# Tracing side-chain replacements in a nanobody against a putative zinc-finger protein

The target was a putative zinc-finger domain-containing protein from Halomonadaceae.

Target sequence: MLMCREATRLMSLKLDRKLTFKERTALRVHLSICSACRACARQFDLMHDLGHRHPAAPAGDDRHDT

Starting nanobody, numbered sequentially: QVKLQESGGGLVQPGGSLRLSCASSVPISSFDSMGWYRQAPGKQRELVAGIYDDGRTEYADSVKGRFTISRDDAKNTVFLQMNSLTTEDTAVYYCNANKEYGLFDEDYWGQGTQVTVSS

Predicted structure:
Amino acid sequence: MLMCREATRLMSLKLDRKLTFKERTALRVHLSICSACRACARQFDLMHDLGHRHPAAPAGDDRHDT
Amino acid sequence: QVKLQESGGGLVQPGGSLRLSCASSVPISSFDSMGWYRQAPGKQRELVAGIYDDGRTEYADSVKGRFTISRDDAKNTVFLQMNSLTTEDTAVYYCNANKEYGLFDEDYWGQGTQVTVSS
Repeated sequence: MLMCREATRLMSLKLDRKLTFKERTALRVHLSICSACRACARQFDLMHDLGHRHPAAPAGDDRHDT
Repeated sequence: QVKLQESGGGLVQPGGSLRLSCASSVPISSFDSMGWYRQAPGKQRELVAGIYDDGRTEYADSVKGRFTISRDDAKNTVFLQMNSLTTEDTAVYYCNANKEYGLFDEDYWGQGTQVTVSS
């Protein structure tokens, strides 16, 4: 299981290069269980203006954040 | 709806070759990467080979030099050429495609094709 610090490092690394298949899997698993890191990733995507795409496209927006 | 269909599996003798194909219902240029995974009985699914949209490839150490992944965007198909097969390569082989949405992504999987290497 990745720690949140390591997940954040992978998010930042992805801005410089494509993640390896192993790195991508690890990040996806972490984002599936950590709502704080999901929120961070959404904010990170917005800040980096990734082709001006709407971040709501990912299926991970499940609704009821508590 | 994305559908991936594997073909080309079967029975082959040790030392033989097979070529697997994975046809996509959508242009494969729409994916950020595609790959082949395999799962032998009692083992976890493992990456065999992957290919990025820019053509770079990754291979498991156990298949380097024997297997080659390639893509044909005009045919919407990814291939796995498997040479010098051994009984250790016996598994169900699955096609995978991945689409990135910023820091998030989605996987798509085929149903698998059986490869059996046996005397």

All structures and binding outcomes here are computational estimates, and none was measured.

## Step 1: Leu103→Phe/Phe104→Leu

Two neighbours in the binder's CDR3 loop traded side chains. Leu103 had rested against target Met11, Lys14, Ala41, Phe44 and Asp45, its backbone hydrogen-bonding to Asp45, while Phe104 met target Leu31, Ala41 and Arg42.

For this variant, binding was expected to be weaker than the starting nanobody's, so the start remained the working design. No reliable binding arrangement emerged. Since composition was unchanged, shape at each site probably mattered more than overall hydrophobicity.

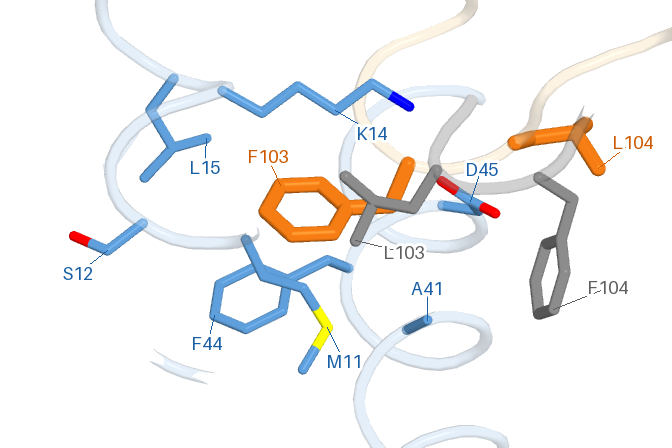
Leu103→Phe/Phe104→Leu near target Met11, Ala41 and Phe44, with old side chains in gray, new ones in orange and target residues in blue. Only one of the repeated predictions is pictured each time, with dashes for its possible hydrogen bonds; the text follows the consensus of the predictions, so the two can differ.

## Step 2: Asp32→Phe/Met34→Phe

In CDR1, Asp32 had formed a salt bridge with target Lys18, and Met34 only grazed target Phe21.

Predicted affinity after these replacements was reduced, and they were dropped. The model could not place the variant with confidence. Losing the charge pair or crowding the base of the loop could each have contributed.

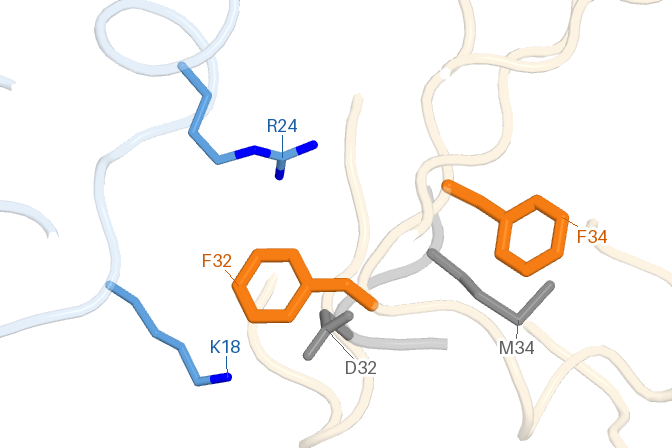
Asp32→Phe/Met34→Phe with target Lys18 and Arg24.

## Step 3: Asn98→Tyr/Tyr101→Lys

The binder's Asn98 had lain against target Arg24, while Tyr101, also in CDR3, made marginal contact with target Asp45 and Arg53.

Relative to the working design, modelled binding deteriorated sharply, leaving no dependable contacts to inspect. Tyrosine may have been too bulky beside Arg24, and lysine may have been unwelcome near so many basic target residues.

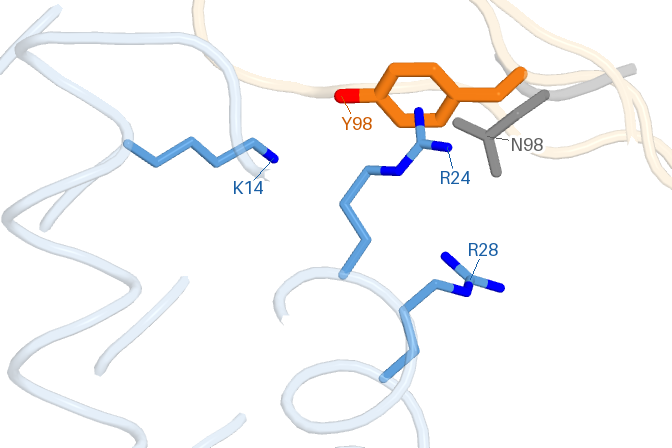
Asn98→Tyr with target Lys14, Arg24 and Arg28.

## Step 4: Leu103→Val/Asp105→Gln

In CDR3, Leu103 had occupied the patch around target Met11 and Ala41, and Asp105 had salt-bridged target Arg24 and Arg28.

This variant was expected to bind more strongly, and it became the working design. Val103 kept leucine's contacts except target Lys14, and binder Glu100 also stopped packing against that lysine. Gln105 lay along both arginines and hydrogen-bonded to the backbone of Arg24. That close neutral fit may have outweighed the salt bridges, though valine could equally have supplied the gain.

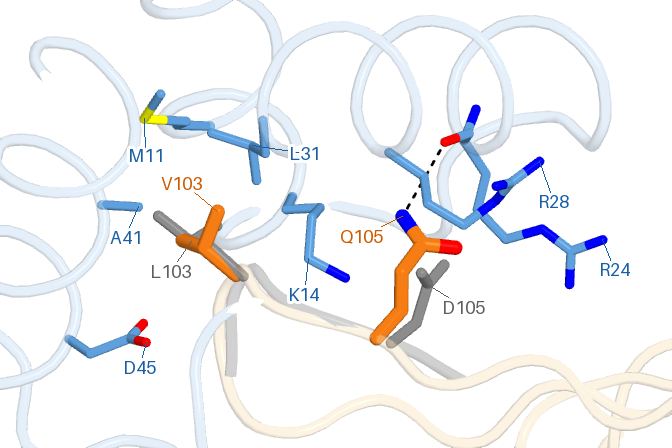
Leu103→Val/Asp105→Gln with target Met11, Arg24, Arg28 and Ala41.

## Step 5: Met34→Tyr/Gln105→Ile

Binder Met34 had been peripheral to the interface, whereas Gln105 had touched target Arg24 and Arg28 and bonded to the Arg24 backbone.

Computed affinity fell steeply, and the variant had no trustworthy placement. Isoleucine cannot make a side-chain hydrogen bond, which offered one explanation. An aromatic ring at position 34, as in step 2, offered another.

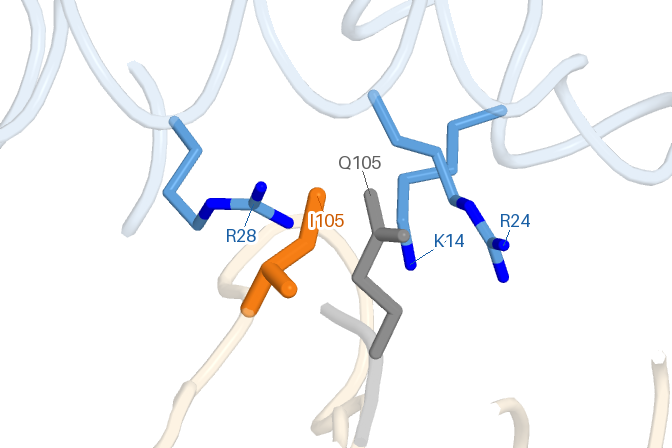
Gln105→Ile with target Lys14, Arg24 and Arg28.

## Step 6: Tyr52→Phe/Gln105→Arg

Tyr52 in CDR2 had nestled against target Lys18 and Phe21 and hydrogen-bonded to the backbone of Leu19. Binder Gln105 had sat beside the two target arginines.

Against the working design, predicted binding deteriorated badly, and the complex was too uncertain to interpret. Removing the tyrosine hydroxyl presumably cost a hydrogen bond, while a third arginine probably brought charge repulsion.

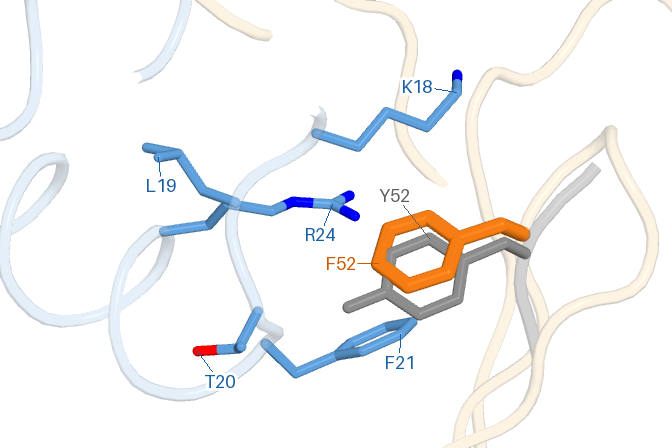
Tyr52→Phe with target Lys18, Leu19 and Phe21.

## Step 7: Val103→Ile/Phe104→Val

Binder Val103 had contacted target Met11, Ala41, Phe44 and Asp45. Its neighbour Phe104 had reached target Leu31, Arg38, Ala41, Arg42, Ala57 and Pro58.

For this pair, the expectation was much weaker binding than the working design's. No convincing geometry emerged. Valine was plausibly too short to cover the ring's surface, although isoleucine's effect could not be separated out.

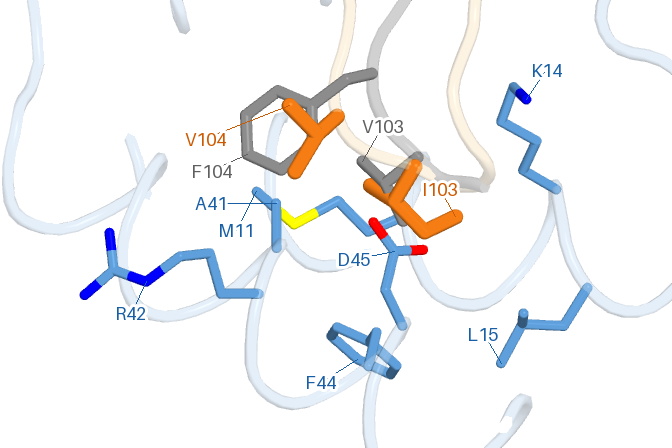
Val103→Ile/Phe104→Val with target Met11, Ala41, Arg42 and Phe44.

## Step 8: Val103→Arg

This replacement changed only binder Val103, which had sat against target Met11, Ala41 and Phe44 with its backbone bonded to Asp45.

Predicted affinity afterwards was greatly reduced. The arginine's contacts could not be established, but a long, charged side chain likely suited this largely nonpolar patch poorly, even with an acidic residue nearby.

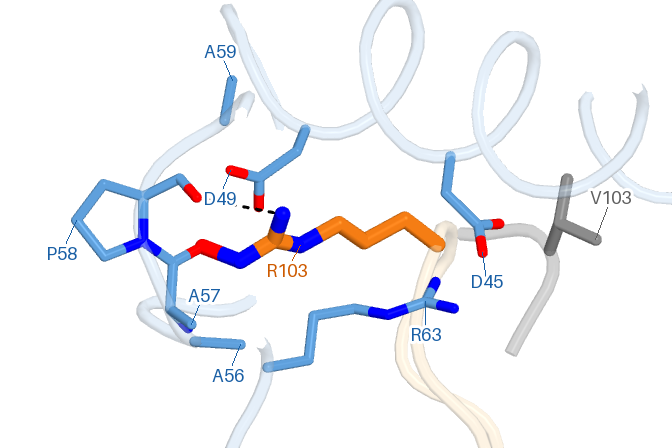
Val103→Arg with target Asp45, Asp49 and Pro58.

## Step 9: Asn98→Gly/Phe104→Leu

In the working design, Asn98 had touched and hydrogen-bonded to target Arg24, and Phe104 had covered the surface around target Leu31 and Arg42.

Modelled binding deteriorated greatly, with no well-defined complex. Glycine removed the side chain that met Arg24 and may have loosened CDR3, while leucine lacked the ring's broad, flat face. Either could have been responsible.

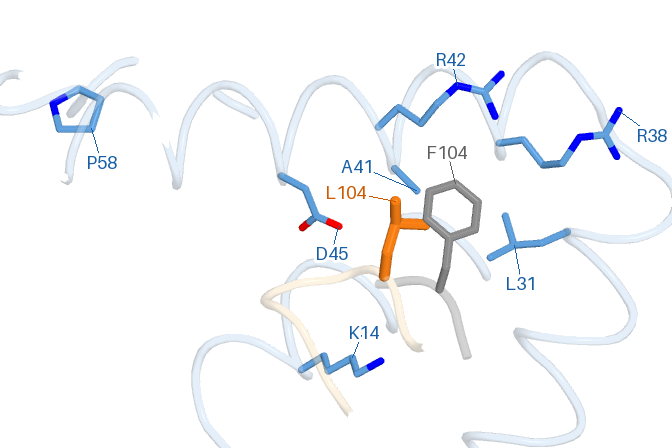
Phe104→Leu with target Leu31, Arg38, Ala41 and Arg42.

## Step 10: Asp107→Gln

Asp107, near the end of CDR3, had formed a salt bridge with target Arg28.

The glutamine variant was expected to bind more strongly than the working design and was carried forward. Gln107 rested against Arg28 without the charge pair, and binder Asn98 lost its hydrogen bond to target Arg24. Those contacts did not readily explain the gain. Possibly the neutral amide cost less to strip of water than the carboxylate had.

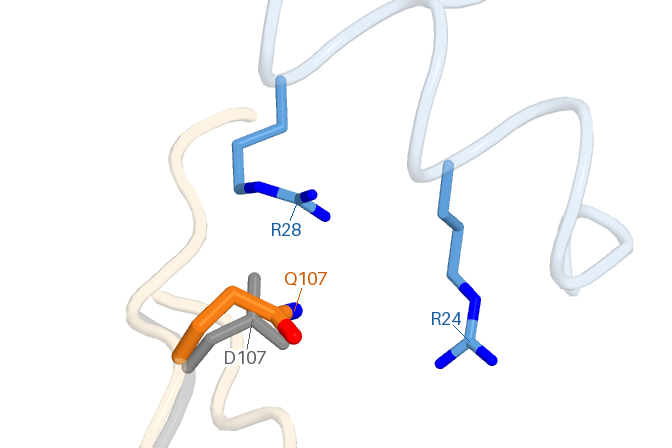
Asp107→Gln with target Arg24 and Arg28.

## Step 11: Glu58→Met/Phe104→Tyr

Glu58 in CDR2 had contacted target Thr20 and Phe21, hydrogen-bonding to the latter's backbone. Binder Phe104 had met target Leu31, Arg38, Ala41 and Arg42.

Computed affinity after this pair was far lower, and the nanobody shifted on the target. Met58 moved to target Thr25, while Tyr104 kept Ala41 and Arg42 and bonded through its backbone to target Asp45. Binder Ser33 and Leu47 both left Phe21. New hydrogen bonds from binder Ser33 and Tyr37 to target Arg28 and Ser32, respectively, apparently did not compensate.

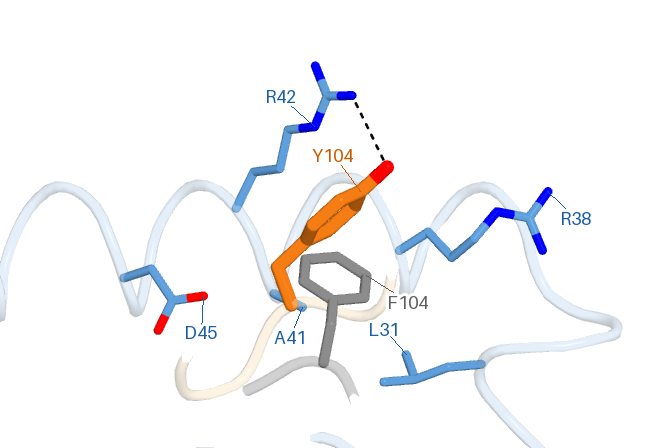
Phe104→Tyr with target Leu31, Ala41, Arg42 and Asp45.

## Step 12: Ser33→Asp/Gln107→Trp

Ser33 in CDR1 had touched target Phe21 and hydrogen-bonded to Arg24. Binder Gln107 had contacted only target Arg28.

Relative to the working design, predicted binding improved, and both replacements were kept. Asp33 stayed against Phe21 and salt-bridged Arg24, while Trp107 spread across target Arg24, Thr25 and Arg28. Binder Tyr37 and Asn96 gained hydrogen bonds to Arg24, and the Gln105 backbone gained one to Arg28. Both charge pairing and an aromatic face suit arginine, so either replacement may have helped.

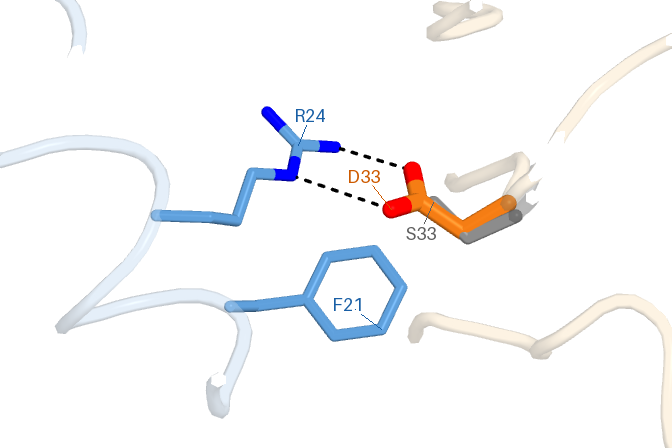
Ser33→Asp with target Phe21 and Arg24.

## Step 13: Gln105→Tyr/Trp107→Arg

Both CDR3 residues had lain against target Arg24 and Arg28, with Gln105 supplying hydrogen bonds and Trp107 also covering target Thr25.

Binding for this variant was expected to be far weaker than the working design's, and its position on the target was unresolved. Arg107 probably faced repulsion from the target's arginines, and tyrosine may not have fitted glutamine's space.

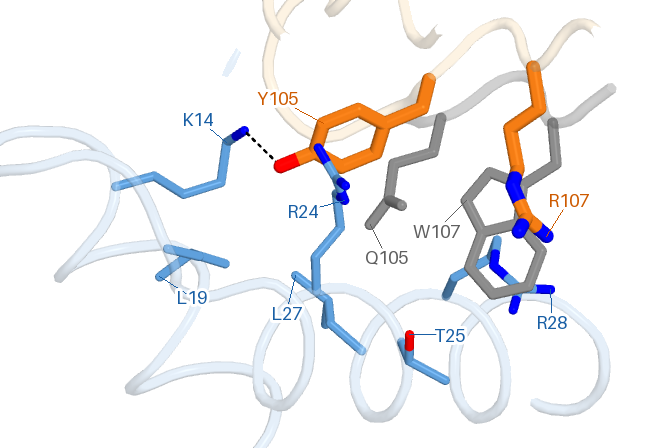
Gln105→Tyr/Trp107→Arg with target Arg24, Thr25 and Arg28.

## Step 14: Gln105→Asp/Trp107→Gln

The same binder positions, which had together covered target Arg24, Thr25 and Arg28, returned to residues they had held earlier.

Predicted affinity dropped substantially. Asp105 salt-bridged Arg28 and Gln107 touched it, but neither reached Arg24, which also lost its bond to binder Asn96. Binder Glu100 and Val103 added contacts with target Lys14. The thinner coverage of Arg24 seemed the likeliest cause.

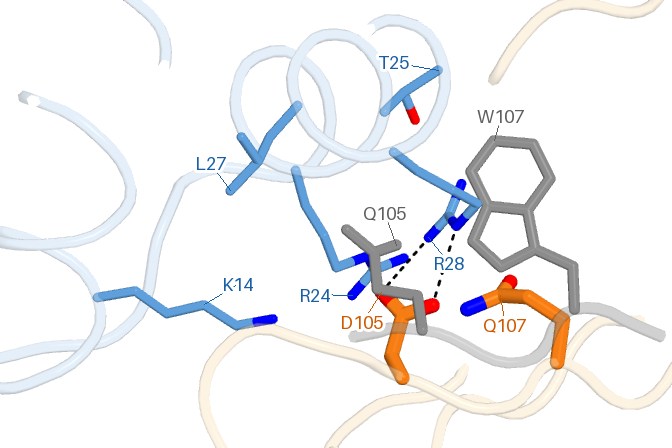
Gln105→Asp/Trp107→Gln with target Lys14, Arg24 and Arg28.

## Step 15: Asn96→Glu/Asn98→Trp

At the start of CDR3, Asn96 had hydrogen-bonded to target Arg24, and Asn98 had rested against it.

Compared with the working design, modelled binding deteriorated severely, and no credible arrangement was found. Although glutamate and tryptophan can both pair well with arginine, these larger side chains may have overfilled an already crowded site.

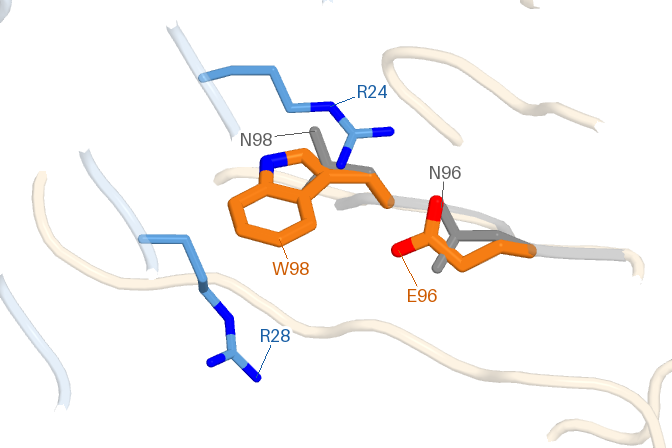
Asn96→Glu/Asn98→Trp laid onto the working design's pose, with target Arg24 and Arg28.

## Step 16: Tyr52→Phe/Gln105→Asp

Both binder side chains had hydrogen-bonded to the target's backbone, Tyr52 at Leu19 and Gln105 at Arg24.

This variant was expected to bind much more weakly than the working design. Phe52 still met target Lys18 and Phe21, and Asp105 salt-bridged target Lys14 and Arg28, but both bonds to the target's backbone were gone. Binder Asn96 also lost its bond to Arg24, and Glu100 its salt bridge to Lys14. The new charge pairs, along with added Val103 contacts to target Lys14 and Leu15, appeared to be a poor trade.

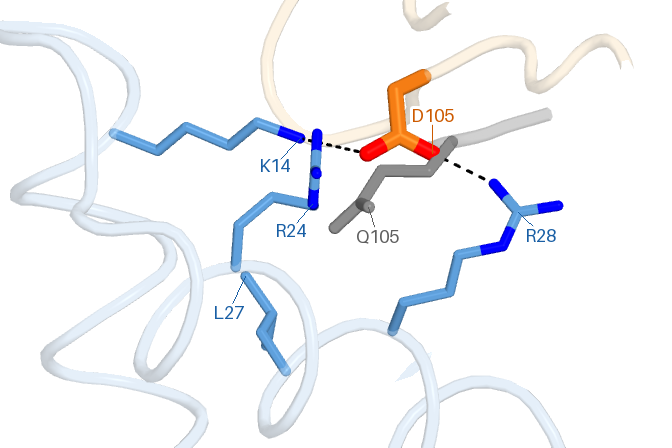
Gln105→Asp with target Lys14, Arg24 and Arg28.

## Step 17: Arg56→Gly/Phe104→Trp

Arg56 in CDR2 had only brushed target Lys18, while binder Phe104 had sat among target Leu31, Arg38, Ala41 and Arg42.

Computed affinity after these replacements was sharply reduced. Gly56 made no consistent contact. Trp104 lost Arg42 but reached target Ala59 and hydrogen-bonded to Asp45. The contacts alone did not explain so large a drop; a strained ring fit or a more flexible CDR2 was possible.

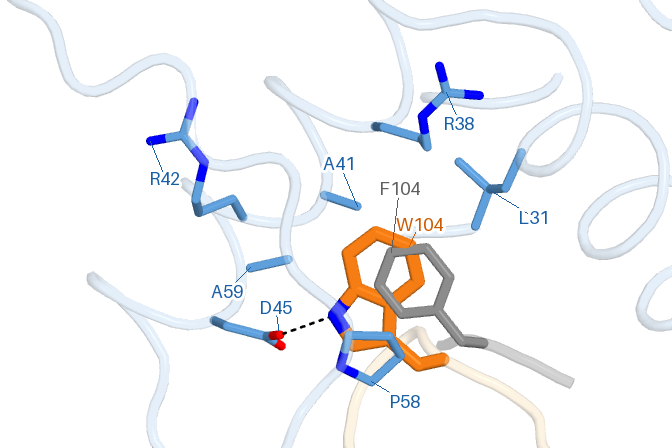
Phe104→Trp with target Leu31, Arg38, Arg42, Asp45 and Ala59.

## Step 18: Tyr52→Ser/Gly102→Lys

Binder Tyr52 had engaged target Lys18, Leu19 and Phe21, and Gly102 in CDR3 had lightly touched target Lys14 and Asp45.

Relative to the working design, predicted binding deteriorated heavily, without a reliable structure. Serine presumably gave up the ring's packing, and lysine may have strained the loop or repelled target Lys14.

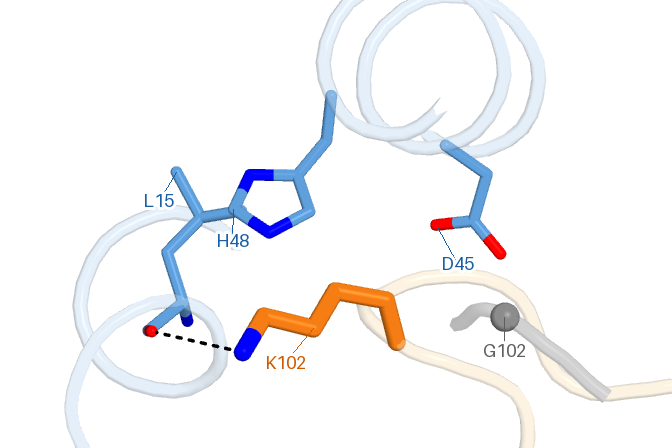
Gly102→Lys with target Leu15, Asp45 and His48.

## The resulting design

The best design came from step 12 and carried Ser33→Asp/Leu103→Val/Asp105→Gln/Asp107→Trp. It was predicted to bind far better than the starting nanobody, with a confidently modelled interface.

Final sequence: QVKLQESGGGLVQPGGSLRLSCASSVPISSFDDMGWYRQAPGKQRELVAGIYDDGRTEYADSVKGRFTISRDDAKNTVFLQMNSLTTEDTAVYYCNANKEYGVFQEWYWGQGTQVTVSS

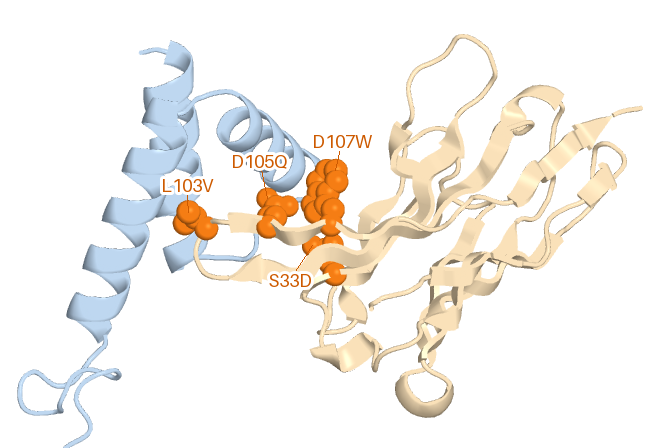
The whole final complex, with the target in pale blue, the binder in pale orange and side chains that differ from the start as orange spheres.

## What this target wants from a binder

The predictions favored surrounding target Arg24 and Arg28 with mixed chemistry: an acid at binder position 33, hydrogen bonds from Tyr37 and Gln105, small amides at 96 and 98, and a broad aromatic at 107. More negative charge was not automatically better, since glutamine alone outperformed aspartate at 107.

On the target patch spanning Met11, Leu31 and Ala41, the favored design placed compact, nonpolar Val103 beside Phe104. Around target Lys18 to Phe21, it retained Leu47, Asp53 and the backbone-binding Tyr52 and Glu58, while binder Glu100 paired with target Lys14.

The predictions disfavored every variant that added a positive charge to CDR3, put an aromatic at 34 or 98, or replaced Tyr52 or Phe104. Of those, only Val103→Arg was tested alone, so the rest are cautions drawn from paired replacements.